Student: The target is a DUF3598 domain-containing protein from Candidatus Sysuiplasma superficiale: MTHDSIKVFQRLCFLEGEWTGKFNTSDPRTRYTDILRCSVDDGRIHCSSAIHLNGEELGRRNFEIWQEEGRVNGVWEIDGNRTPLYVCEYEEERDEFLFNLADSPTSLDYRTIRRIDMMNFITMEQIPKEGTSAVETLQVEYHRTL

The starting minibinder is: EEDNTKKAPIEIEAGGKTITFEAEATEEDGIITVEYHRIPPDDDDDDDDDDDPDGEFTEEEKKKIYKELRRNGRDIVQEFLEQIKKEKEK

Tutor: Every structure and binding outcome here is a computer prediction, not a measurement.

Student: What do the binder swaps I32V and Y66T do?

Tutor: Predicted affinity increases greatly, making this the running best. Val32, on the binder's third strand, keeps the backbone pairing with target Thr137. On the helix, Tyr66 lay against target Thr106 and Leu108, which Thr66 only grazes. Less bulk may let the helix settle, since binder Arg74 and Val77 gain contacts, but neither swap is tested alone.

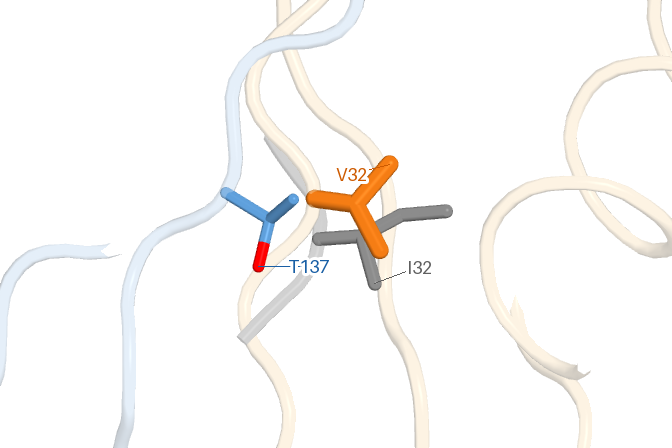
I32V near target Thr137, with the old side chain gray, the new one orange and target residues blue. Throughout, dashed lines are the polar contacts of just the one model drawn; a bond that most other predictions lack is treated as absent in the text.

Student: And adding V34T and G73L?

Tutor: The design outperforms in silico and becomes the running best. Thr34 preserves the strand's backbone pairing with target Val135. Gly73 had no lasting contact, whereas Leu73 reaches from the helix to that same valine, plausibly filling a hydrophobic gap. Binder Tyr36 also gains backbone pairing with target Ser133.

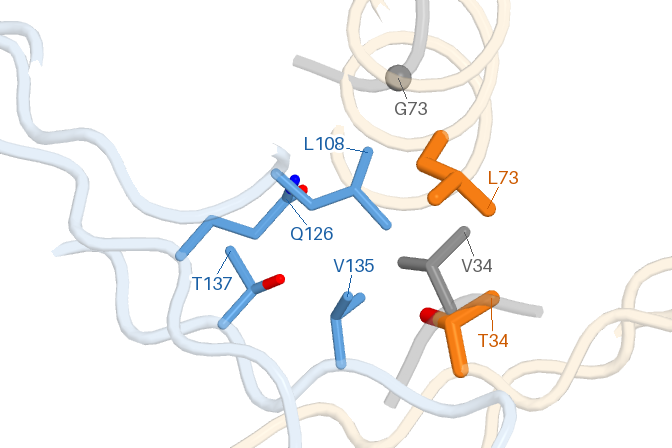
V34T and G73L beside target Leu108, Gln126, Val135 and Thr137.

Student: What about Y36L with L73F?

Tutor: Binding is far less likely, by the model. Tyr36 rested on target Leu108, Ser133 and Ala134, while Leu36 only brushes Ser133 and loses the backbone pairing. Phe73 keeps target Val135 and adds Gln126, so the lost tyrosine is the more visible suspect.

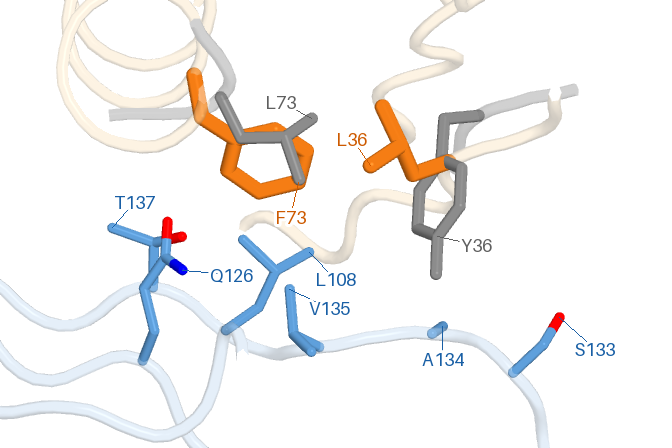
Y36L and L73F with target Leu108, Gln126 and Ser133 to Val135.

Student: How do Y36M and R74Q fare?

Tutor: They underperform in silico. Met36 holds the backbone pairing but lacks the ring's packing. Gln74 touches target Met124 and avoids the repulsion from Arg94, yet gives up the arginine's salt bridge to target Glu96. Either loss could matter.

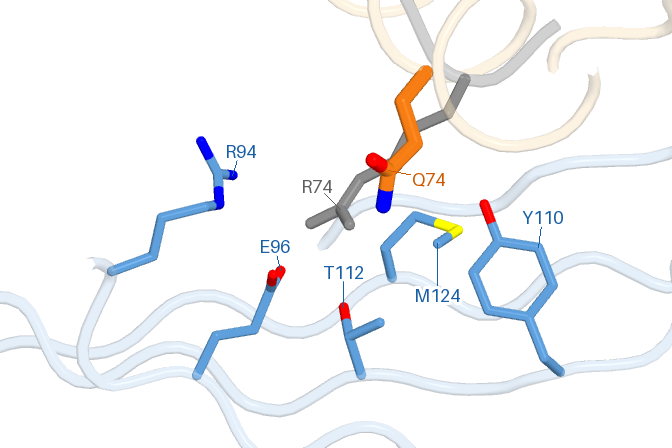
R74Q among target Arg94, Glu96, Tyr110, Thr112 and Met124.

Student: What happens with K67Q and K85H on the helix?

Tutor: Predicted affinity is about level, so the running best stays. Lys67 only skimmed target Thr106, and Gln67 hydrogen-bonds to its backbone. His85 drops the lysine's contact with target Asn24 and salt bridge to Glu141. These changes may cancel, or both may be minor.

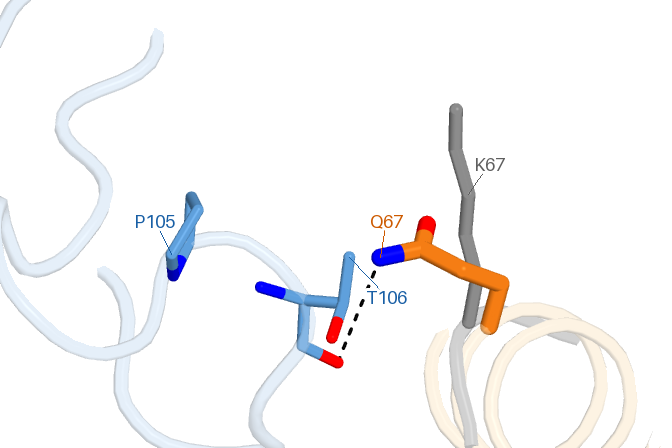
K67Q next to target Pro105 and Thr106.

Student: And L69A with R70A?

Tutor: Predicted affinity decreases sharply. Arg70 hydrogen-bonded to target Asn100 and the backbone of Pro105 and Ser107, while lying against Leu108 and Tyr110. Ala70 retains only the Tyr110 contact, and Ala69 no longer reaches target Leu108. The helix probably loses its hold on this loop.

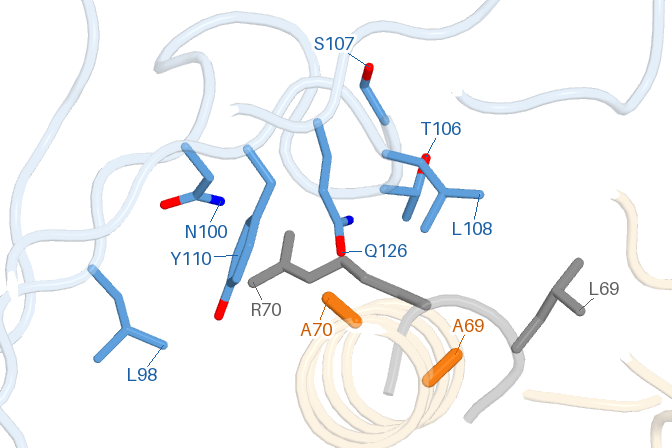
R70A and L69A facing target Asn100, Thr106 to Leu108 and Tyr110.

Student: What do E35Y and K85T give?

Tutor: The design is about as likely to bind, by the model, and is not kept. Tyr35 rests on target Ala134, which the glutamate hardly met. Thr85 loses the bridge to target Glu141, again suggesting that it is dispensable.

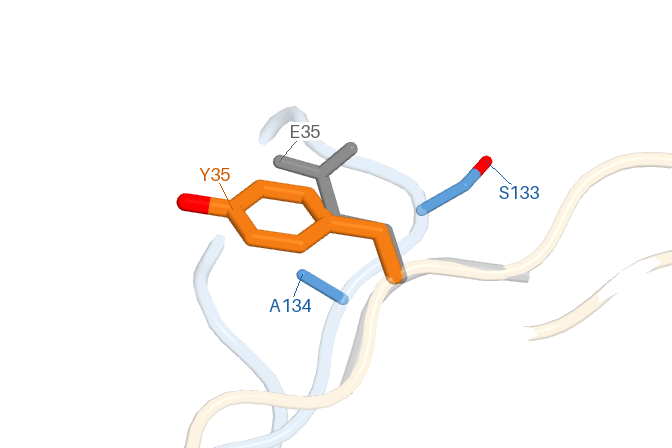
E35Y alongside target Ser133 and Ala134.

Student: How about L69Y and L81V?

Tutor: This pair underperforms in silico. Tyr69 still contacts target Leu108, but binder Thr66 loses it, perhaps crowded by the ring. Further along the helix, the shorter Val81 trades target Gln139 for Asn24. The contacts don't single out a cause.

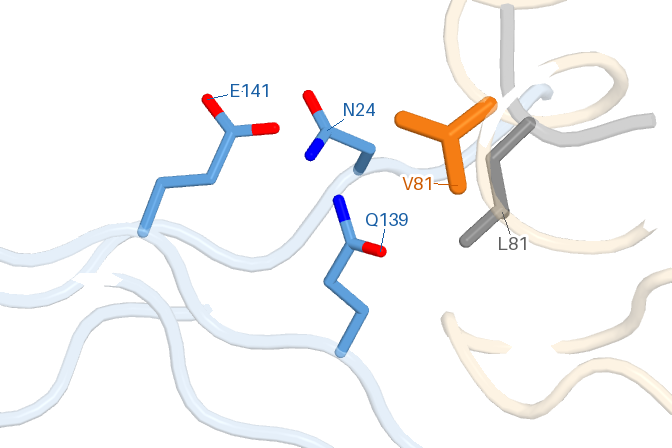
L81V near target Asn24, Gln139 and Glu141.

Student: And E27D with V77R?

Tutor: The model finds binding much less likely. On the binder's second strand, Glu27 touched target Thr25 and hydrogen-bonded to Ser26's side chain and backbone; Asp27 keeps only the side-chain bond. Arg77 still meets target Thr137 and adds a bond to Asn24's backbone, but a long, charged residue may fit badly where a compact valine sat.

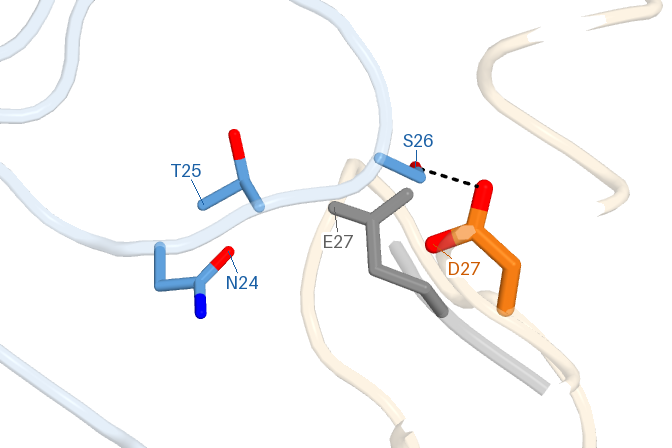
E27D beside target Asn24, Thr25 and Ser26.

Student: What comes of L69V and R70H?

Tutor: Predicted affinity decreases. Val69 falls short of target Leu108. His70 lies against Leu108 and Tyr110 but loses the arginine's bonds to target Asn100, Pro105 and Ser107, suggesting that packing alone cannot replace them.

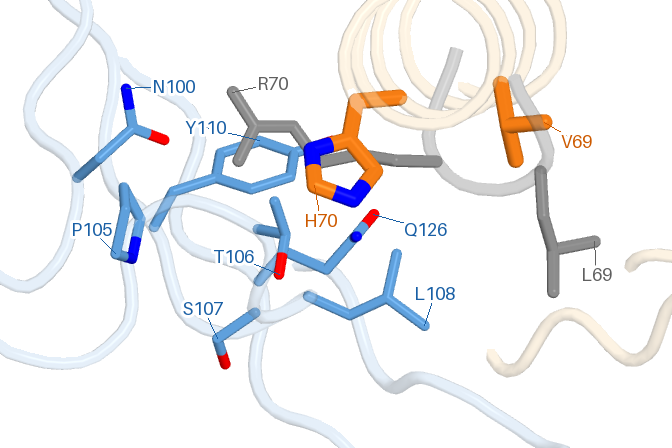
R70H and L69V with target Asn100, Pro105 to Leu108 and Tyr110.

Student: What about E27Y and E35A?

Tutor: The design is less likely to bind, by the model. Tyr27 exchanges the bonds to target Ser26 for bonds to the Asn24 and Thr25 backbone, while position 35 remains marginal. Binder Leu73 and Ile84 lose contacts with target Val135 and Ser26, respectively, so the ring may shift the fit.

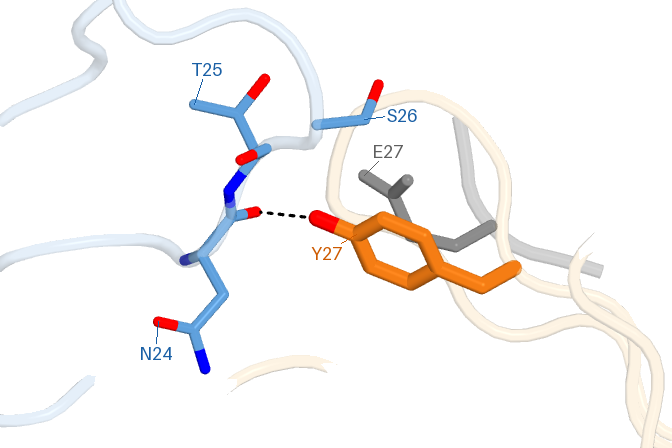
E27Y by target Asn24, Thr25 and Ser26.

Student: And E27M with K88Q?

Tutor: In silico it roughly ties, leaving the running best in place. Met27 replaces hydrogen bonds with packing along target Asn24 to Ser26, and Gln88 keeps the lysine's bond to the Thr25 backbone. Neither charge appears essential.

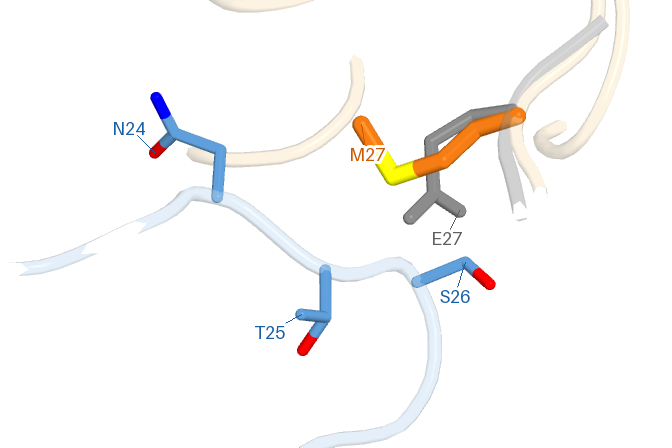
E27M along target Asn24, Thr25 and Ser26.

Student: How do R70Q and L81P turn out?

Tutor: They underperform by a wide margin in silico. Gln70 still bonds to target Ser107 but misses Asn100 and Pro105. Pro81 keeps target Gln139 and adds Glu141, yet proline lacks the backbone hydrogen a helix needs and may distort it.

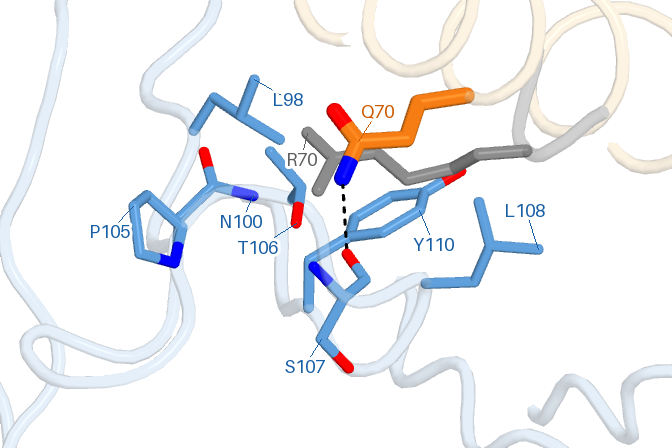
R70Q facing target Asn100, Pro105 to Leu108 and Tyr110.

Student: What about T34H and E35I on the third strand?

Tutor: Predicted affinity decreases steeply. His34 retains the backbone pairing with target Val135, and Ile35 is as peripheral as the glutamate. Binder Leu73 loses Val135, so the histidine may crowd it, though the contacts explain little of so large a drop.

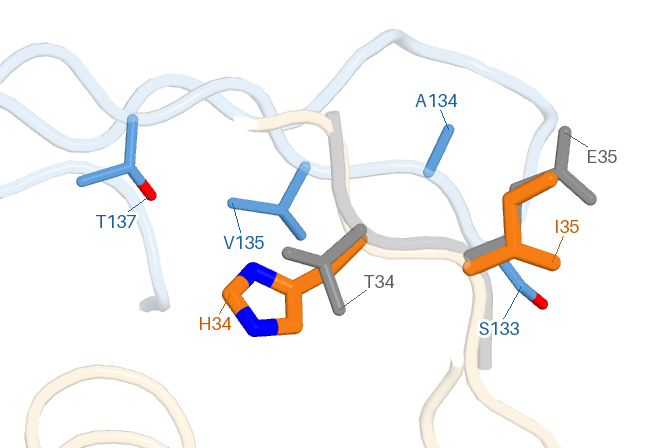
T34H and E35I opposite target Ser133, Ala134, Val135 and Thr137.

Student: And V32S with Y36T?

Tutor: Binding becomes far less likely, by the model, which cannot place the binder reliably. There are no new contacts to interpret. Serine favors strands less than valine and threonine lacks tyrosine's reach, so the pairing with target Thr137 and Ser133 might weaken.

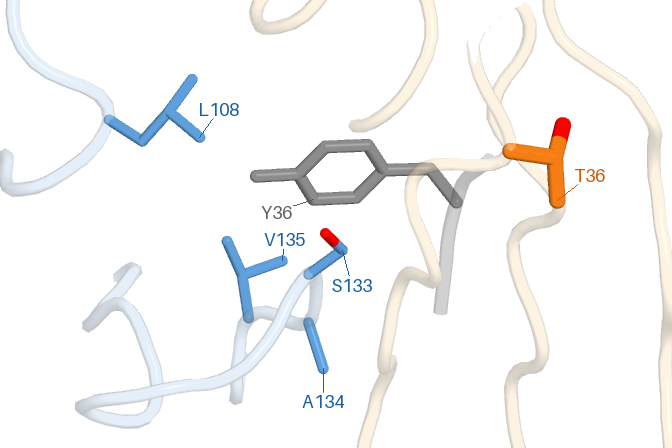
Y36T laid onto the earlier design's pose, near target Leu108 and Ser133 to Val135.

Student: What do E27Q and Y36M do?

Tutor: The design underperforms in silico. Gln27 bonds to the target's Asn24 backbone instead of Ser26. Met36 again pairs with target Ser133 without packing on Leu108 or Ala134, which fits a role for the ring.

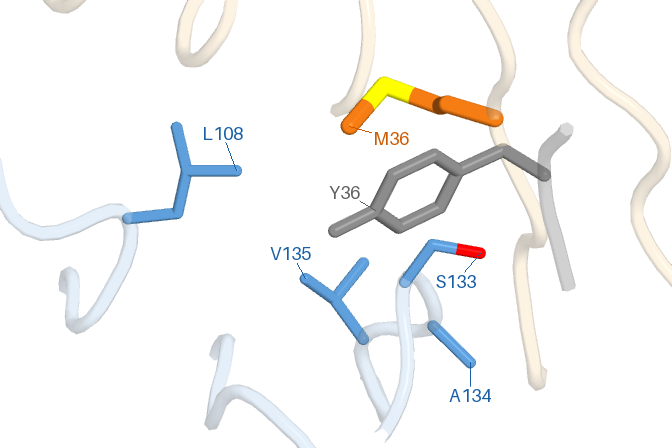
Y36M near target Leu108, Ser133, Ala134 and Val135.

Student: Which design is best overall?

Tutor: The one carrying I32V, Y66T, V34T and G73L, which far outperforms the start in silico: EEDNTKKAPIEIEAGGKTITFEAEATEEDGIVTTEYHRIPPDDDDDDDDDDDPDGEFTEEEKKKITKELRRNLRDIVQEFLEQIKKEKEK

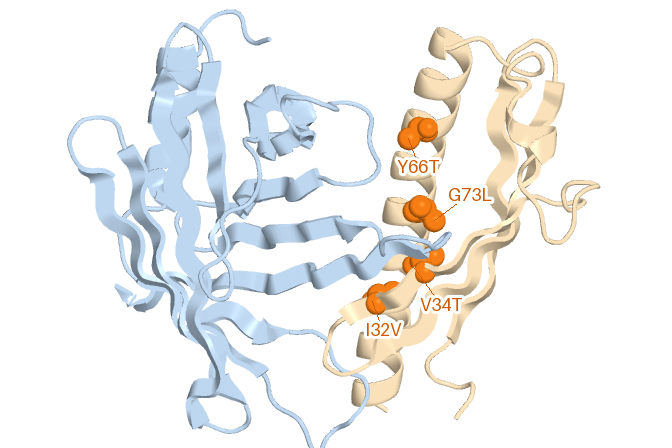
The final complex, with the target pale blue, the binder pale orange and side chains that differ from the start as orange spheres.

Student: So what does this target want from a binder?

Tutor: The predictions favor a strand whose positions 32, 34 and 36 pair with the backbone of target Thr137, Val135 and Ser133, with compact, branched side chains at 32 and 34 and tyrosine at 36. On the helix, they favor a small residue at 66, leucines at 69 and 73 against target Leu108 and Val135, and Arg70 bonding to target Asn100 and the neighboring loop. Binder Arg74, Val77 and Leu81 also look worth keeping, while positions 35, 67, 85 and 88 seem tolerant and 27 accepts glutamate or methionine.

Every design replacing binder Tyr36 or Arg70 has lower predicted affinity, so the model argues against losing either, and more tentatively against bulk at 34, a long charged residue at 77 or proline in the helix. Because the swaps come in pairs, each single-position preference remains an inference.